Interface edits in a minibinder against a universal stress protein

The target is a universal stress protein from Pseudomonadota, or possibly one domain of it. The site combines an exposed β-strand with neighbouring helices and loops that carry hydrophobic and basic side chains.

Target sequence: MLPEIRKILYSTDLSPGSYAALEQALYIAKQTGAEVYILHLVEKLSDDARFTLETYLMDSKNRYQILRERIKHAQQRLEASQDAFWQRHPDEQDVRAHIKSIHIAEAYPAEAILRVSQDKDVDLIVMGTHEKGVMHTFLGSVAKNVLGRSRIPMLVVPLPDASF

Starting binder, 71 residues: EIKDISLSLTLEGDEAIAEVEAYDENGKSLSHSSYIEYKNEEEIKEGWEKAFEQLEVLEEEFEEEEEEEEE

Predicted structure:
Amino acid sequence: MLPEIRKILYSTDLSPGSYAALEQALYIAKQTGAEVYILHLVEKLSDDARFTLETYLMDSKNRYQILRERIKHAQQRLEASQDAFWQRHPDEQDVRAHIKSIHIAEAYPAEAILRVSQDKDVDLIVMGTHEKGVMHTFLGSVAKNVLGRSRIPMLVVPLPDASF
Amino acid sequence: EIKDISLSLTLEGDEAIAEVEAYDENGKSLSHSSYIEYKNEEEIKEGWEKAFEQLEVLEEEFEEEEEEEEE
Repeated sequence: MLPEIRKILYSTDLSPGSYAALEQALYIAKQTGAEVYILHLVEKLSDDARFTLETYLMDSKNRYQILRERIKHAQQRLEASQDAFWQRHPDEQDVRAHIKSIHIAEAYPAEAILRVSQDKDVDLIVMGTHEKGVMHTFLGSVAKNVLGRSRIPMLVVPLPDASF
Repeated sequence: EIKDISLSLTLEGDEAIAEVEAYDENGKSLSHSSYIEYKNEEEIKEGWEKAFEQLEVLEEEFEEEEEEEEE
């Protein structure tokens, strides 16, 4: 029996052109009846930035407030990205129903992808990559890391250069 | 201190499940979930508000652990 695709994890950092990978994930979901799980990965602060915050913000409550604001901003960015996406697809509102959950994580990207893929028992991981492949987005090196550790098929979608 | 964090909103039939999970440097994790009756878009916004409230609770829990360790 051929394997079925019932659950798709779409992972994104919302870089320019990321909508192309979401289009592919939703097309597959439309054809298969699969559920789509969106994971928005928020880049962790660099060691230098974290050290600066720790030096100037000795109170842990202030550091946690900055963390909360970063996550809230990421949620707002994802919401705006979704609104823009569906404005570009006005005749496909029924496809939107395939999206069952939205995850926002500030974590090492490959770890978050693998963790959610296991927790939701997904059948396909969809993510984008830019034309240079690796260095300028987490999706290049992240895709390689996930591919080496995942037993779940991956679809890596070339993203357009459109930085709007 | 909190190293990694994940917030999620999942739609299950007539409900939305708001979840938050956080990990410290040692791999300890704390999580909370809330169930919201999902009828319209206003309840989606309420779901995210619940997730952020739970994040504040998790932060307080980690702060309490840090204070105990300093003693």

All structures here are computed predictions, and each effect is judged from the modelled interface rather than measured.

At the start, the binder's first strand pairs through its backbone with the target stretch from Lys100 to Glu106. The binder's helix lies along the target helix bearing Tyr64, Arg68, Ile71 and Gln75. Each mutant is made from, and compared with, the best design so far, called the working design.

Glu63→Ser shortens a binder helix residue that hydrogen-bonds to target Ser60 and the backbone of target Lys61, and rests against target Lys61 and Tyr64. The predicted effect is neutral, so the working design stays. Serine only grazes target Ser60 and Tyr64, while binder Glu1 gains a salt bridge to target Arg63 and contact with target Tyr64. The lost bonds may matter little, or the gains may offset them.

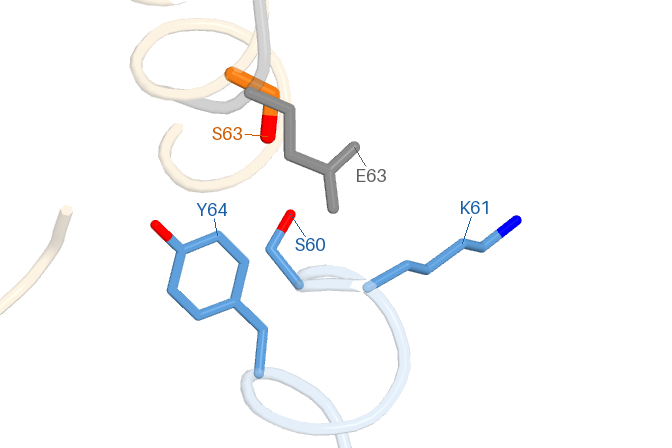
Glu63→Ser beside target Ser60, Lys61 and Tyr64, with the old side chain gray, the new one orange and target residues blue. Dashes in these pictures mark polar contacts in a single prediction; the description keeps to bonds found in a majority of the models.

Asp4→Gln + Leu7→Ile + Leu11→Met + Leu55→Ile spans strand and helix. Binder Asp4 forms a salt bridge with target Lys44 and touches target Ala107. Binder Leu7 and Leu55 lean on target Ile71 and Arg68 respectively, and binder Leu11 pairs with the backbone of target Lys100. The predicted effect is negative, and the mutant is dropped. Strand pairing survives, but glutamine loses the salt bridge, and binder Lys3, Tyr23 and Glu59 also lose contacts. The missing charge is a plausible cause, though it is not isolated.

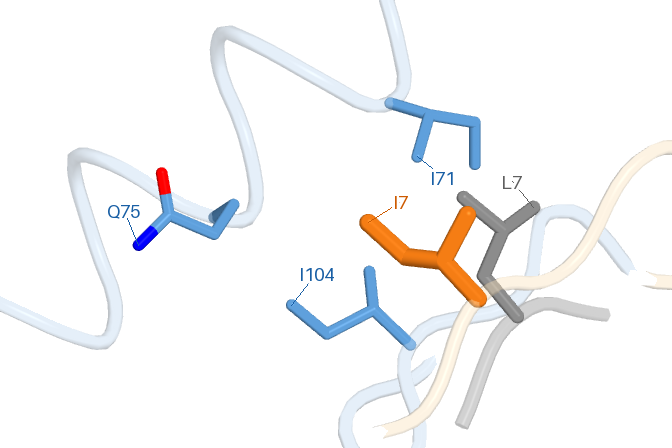
Leu7→Ile with target Ile71, Gln75 and Ile104.

Ile2→Val + Leu7→Asn + Ser8→Ala + Glu59→Asp replaces residues that touch, in order, target Tyr64, Ile71, His103, and both Tyr64 and Arg68. Here the predicted effect is strongly negative, and the binder cannot be placed reliably. A polar asparagine beside target Ile71 and a shorter reach toward target Arg68 could both contribute.

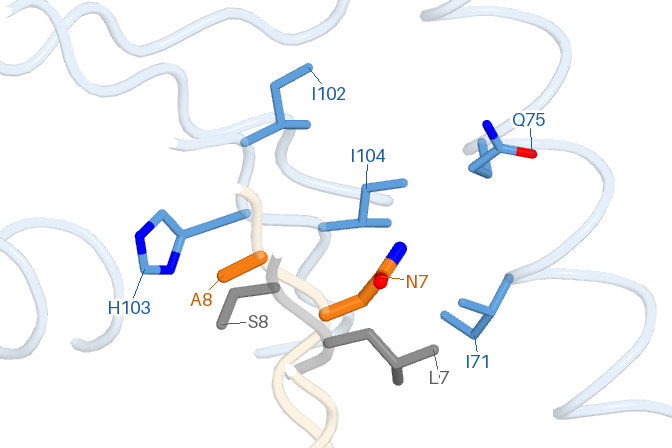
Leu7→Asn + Ser8→Ala laid onto the working design's pose, with target Ile71, Gln75, Ile102, His103 and Ile104.

Leu55→Gln changes only the binder leucine lying against target Arg68. This edit has a strongly negative predicted effect and leaves no dependable binding mode. Leucine probably covers the hydrocarbon stem of the arginine, a job that suits a polar amide poorly.

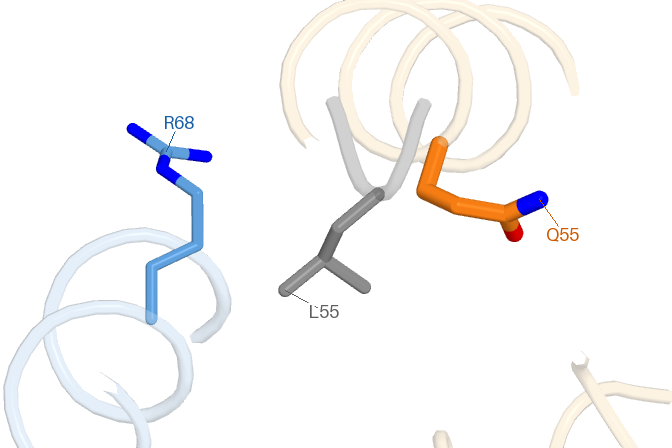
Leu55→Gln laid onto the working design's pose, next to target Arg68.

Glu63→Gln removes the charge from the binder residue facing target Ser60, Lys61 and Tyr64. The prediction is essentially unchanged, and the edit is not kept. Glutamine retains the hydrogen bond to target Ser60 and contact with target Tyr64. Together with the serine mutant, this suggests the charge is dispensable.

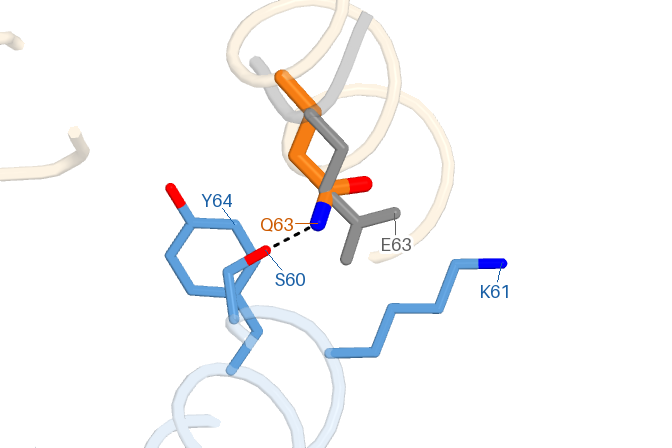
Glu63→Gln with target Ser60, Lys61 and Tyr64.

Ser6→Ile replaces a binder strand residue that only brushes target Ile104 and Ala105. The predicted effect is positive, and this mutant becomes the working design. Isoleucine nestles against target Ala105, Arg115 and Val116, probably filling a nonpolar patch with a branched side chain well suited to a strand. Binder Glu1 also gains a salt bridge to target Arg63 and contact with target Tyr64, and binder Thr10 hydrogen-bonds to target Lys120.

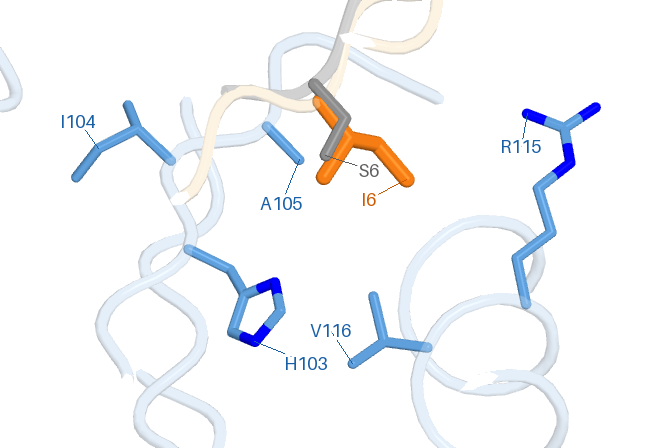
Ser6→Ile among target His103, Ile104, Ala105, Arg115 and Val116.

Tyr23→Phe takes the hydroxyl off a ring on the binder's second strand that rests on target Arg115. With a neutral predicted effect, the working design stands. Phenylalanine keeps the contact, so the ring seems sufficient. A salt bridge that the working design now makes between binder Asp4 and target Arg115 disappears without evident cost.

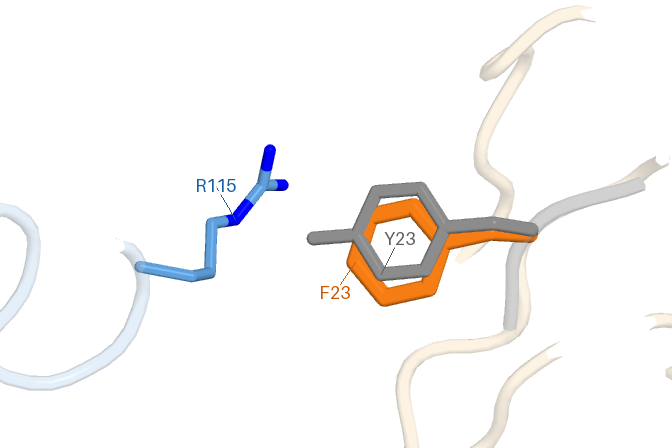
Tyr23→Phe beside target Arg115.

Asp4→Phe puts an aromatic ring where the binder's aspartate bridges target Lys44 and Arg115 and touches target Ala107. The predicted effect is negative and large, with no trustworthy placement of the binder. These basic neighbours likely favor a small acid, although lost charge and added bulk cannot be separated.

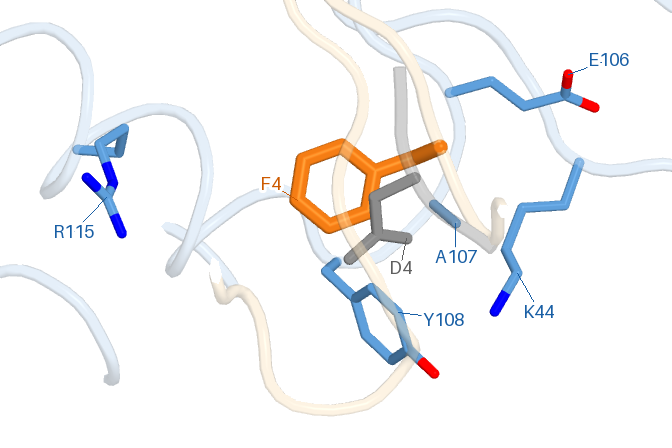
Asp4→Phe with target Lys44, Glu106, Ala107, Tyr108 and Arg115.

Leu11→Pro alters the end of the binder's paired strand, where the backbone hydrogen-bonds to that of target Lys100. A strongly negative effect is predicted. Proline hardly reaches target Lys100, and at the strand's other end binder Glu1 and Ile2 lose interactions around target Arg63 and Tyr64. Proline lacks an amide hydrogen and restricts the backbone, which probably disturbs the pairing.

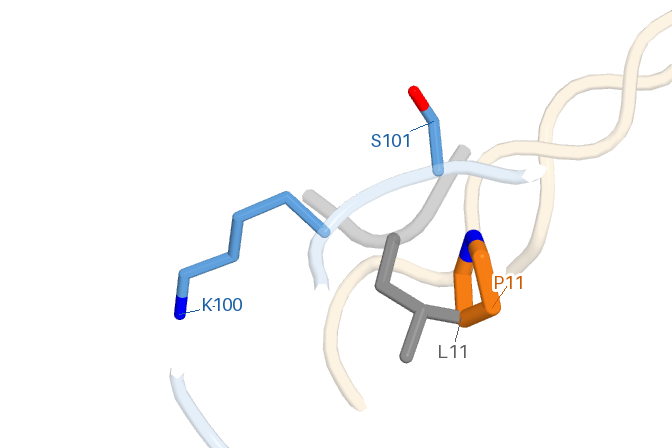
Leu11→Pro near target Lys100 and Ser101.

Lys3→Leu + Ile6→Phe + Leu7→Phe + Glu56→Lys changes both size and charge. Binder Lys3 bonds through its backbone to target Lys44, binder Ile6 covers the patch around target Val116, binder Leu7 meets target Ile71, and binder Glu56 forms a salt bridge with target Arg68. The combined predicted effect is strongly negative. Binder Phe6 additionally reaches target Ala107 and Ala112, and binder Leu3 and Phe7 keep the old contacts. Binder Lys56, however, holds no lasting contact, and binder Glu1, Ile2 and Thr10 lose interactions. Charge reversal beside the arginine and crowding by the rings are both possible causes.

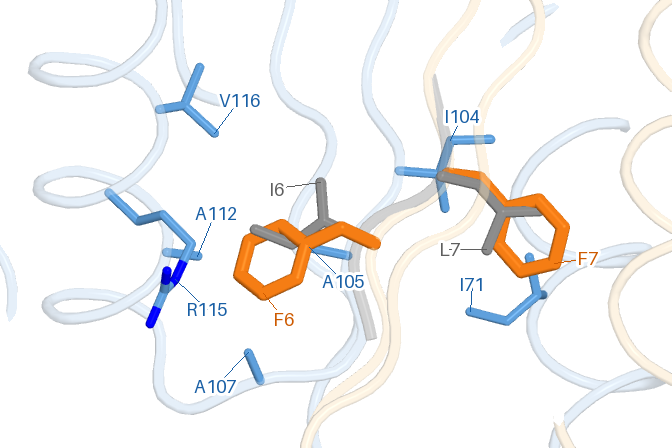
Ile6→Phe + Leu7→Phe with target Ile71, Ile104, Ala105, Ala107, Ala112, Arg115 and Val116.

Ile5→Val trims a binder strand residue that sits against target Leu67 and Ile71 and pairs with the backbone of target Glu106. Its predicted effect is positive, so it joins Ser6→Ile in the working design. Valine keeps the pairing and the contact with target Ile71 but, in this model, loses target Leu67. The contacts do not explain the gain.

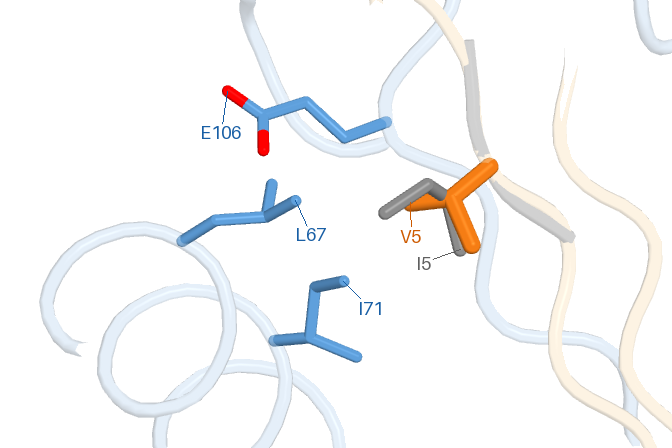
Ile5→Val with target Leu67, Ile71 and Glu106.

Glu1→Val + Ser8→Ala + Leu9→Pro + Leu11→Val affects the binder's N-terminus and first strand. Binder Glu1 engages target Arg63 and Tyr64, binder Ser8 touches target His103, and the two leucines pair with the backbones of target Ile102 and Lys100. The predicted effect is sharply negative, and no reliable complex emerges. Proline within the paired strand is the leading suspect, but the other edits may share the blame.

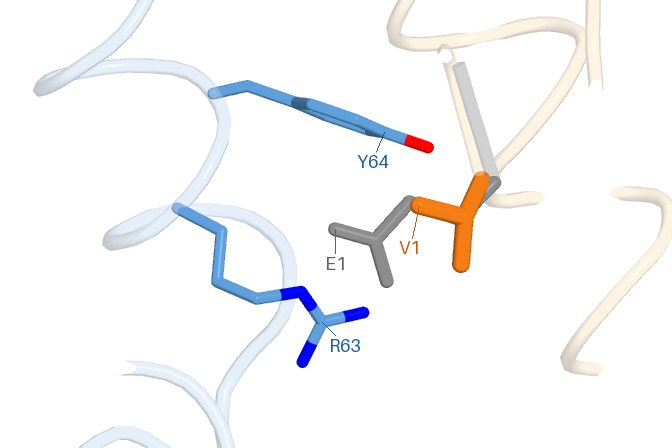
Glu1→Val beside target Arg63 and Tyr64.

Leu11→Pro is now made in the working design carrying Val5, where the leucine still pairs with target Lys100. The predicted effect is again strongly negative. Proline merely skims target Lys100 and Ser101, while binder Glu1 leaves target Arg63 and Tyr64 for a salt bridge with target Arg50. Frayed strand pairing remains the likely reason.

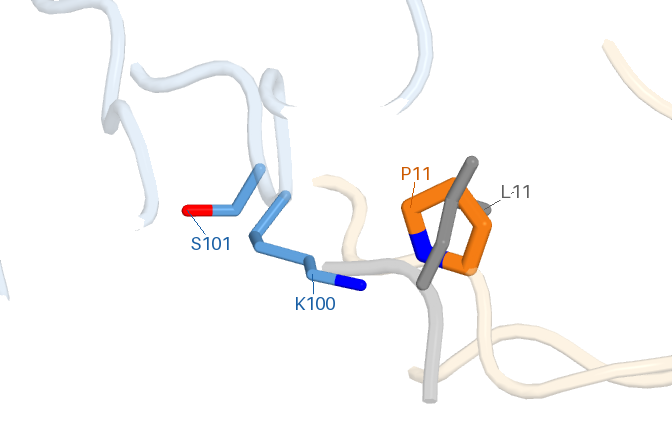
Leu11→Pro with target Lys100 and Ser101.

Leu9→Ile + Ala16→Leu + Lys45→Asp + Lys50→Glu falls mostly outside the interface. Binder Leu9 pairs with the backbone of target Ile102, whereas Ala16 on the binder's second strand and Lys45 and Lys50 on its helix make no persistent target contact. The predicted effect is positive, and all four edits enter the working design. Binder Ile9 keeps the pairing, binder Leu16 and Glu50 stay clear of the target, and binder Asp45 sits near the like-charged target Glu79. These contacts do not account for the gain. The binder's own fold may benefit, but no single edit can be credited.

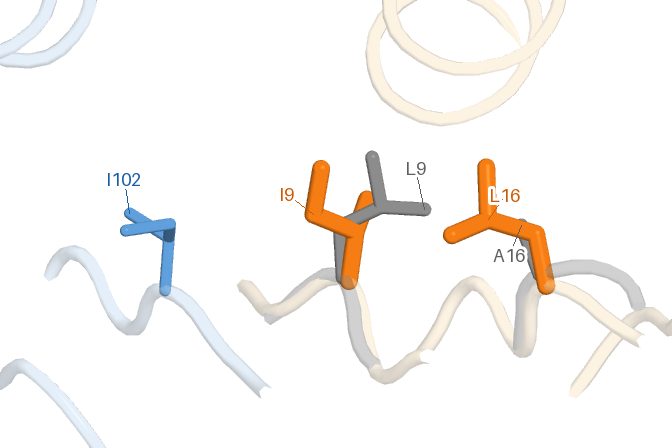
Leu9→Ile + Ala16→Leu with target Ile102.

Ile44→Phe enlarges a binder helix residue that has no regular contact with the target. The predicted effect proves strongly negative. Phenylalanine meets target Lys72, but the binder as a whole sits differently. The ring may alter the packing of the helix or favor a poorer arrangement on the target.

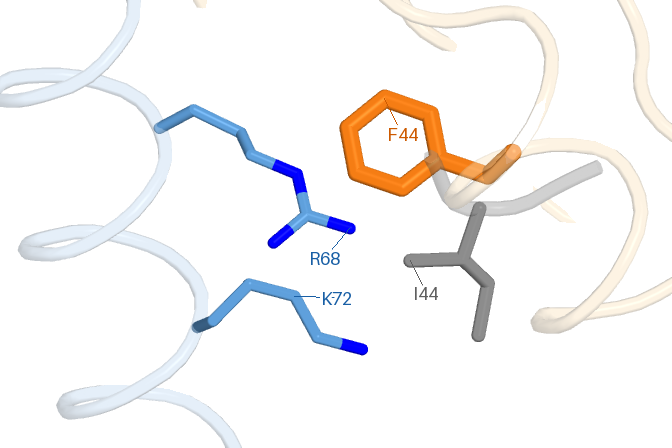
Ile44→Phe near target Arg68 and Lys72, with the old binder laid onto the new pose.

Leu11→Pro is applied to the working design carrying Ile9, whose Leu11 also pairs with target Lys100. The predicted effect is negative, though less severe than before, and the edit is discarded. Proline's backbone accepts a hydrogen bond from target Lys100, but the backbone-to-backbone pairing is gone, as is the bond from binder Thr10 to target Lys120. The substitute bond apparently does not make up for regular pairing.

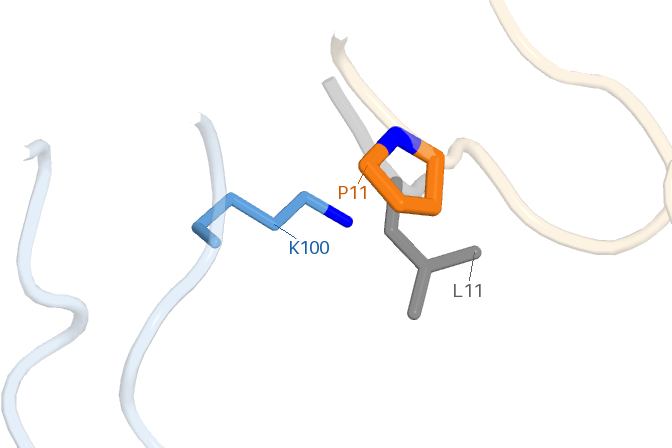
Leu11→Pro beside target Lys100.

The best design overall carries Ile5→Val + Ser6→Ile + Leu9→Ile + Ala16→Leu + Lys45→Asp + Lys50→Glu. Relative to the start, the predicted effect is strongly positive, and the interface is modelled with confidence.

Final sequence: EIKDVILSITLEGDELIAEVEAYDENGKSLSHSSYIEYKNEEEIDEGWEEAFEQLEVLEEEFEEEEEEEEE

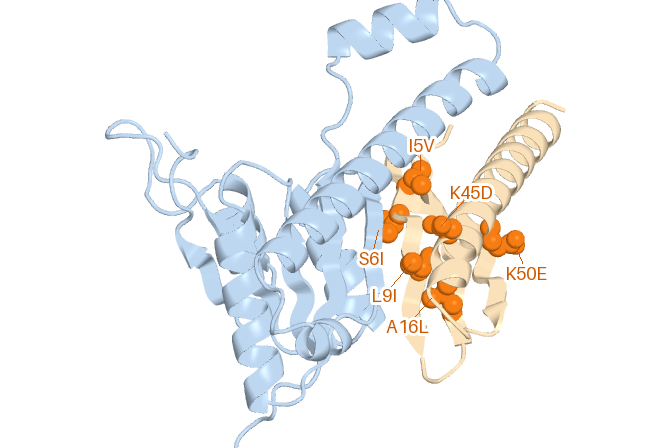
The whole final complex, with the target pale blue, the binder pale orange and side chains that differ from the start as orange spheres.

For this target, the predictions favor an unbroken binder strand whose positions 5, 7, 9 and 11 pair with target Glu106, Ile104, Ile102 and Lys100. Along it they favor moderately sized aliphatic side chains: valine at 5 and leucine at 7 toward target Ile71, and isoleucine at 6 against target Ala105, Arg115 and Val116. A small acid at binder position 4 suits target Lys44 and Arg115.

On the binder's helix, the favored design surrounds target Arg68 with nonpolar Leu55 and acidic Glu56 and Glu59. Binder Trp48 and Phe52 add aromatic packing around target Ile102, Ile104 and Ile71, though neither is varied here. Binder position 63 tolerates serine or glutamine, and position 23 accepts tyrosine or phenylalanine.

The predictions disfavor proline in the paired strand, a polar amide at binder position 55, and phenylalanine at binder position 4 or 44. Asparagine at 7, aromatic rings at 6 and 7, and lysine at 56 also look risky, but that evidence comes only from mutants with several edits.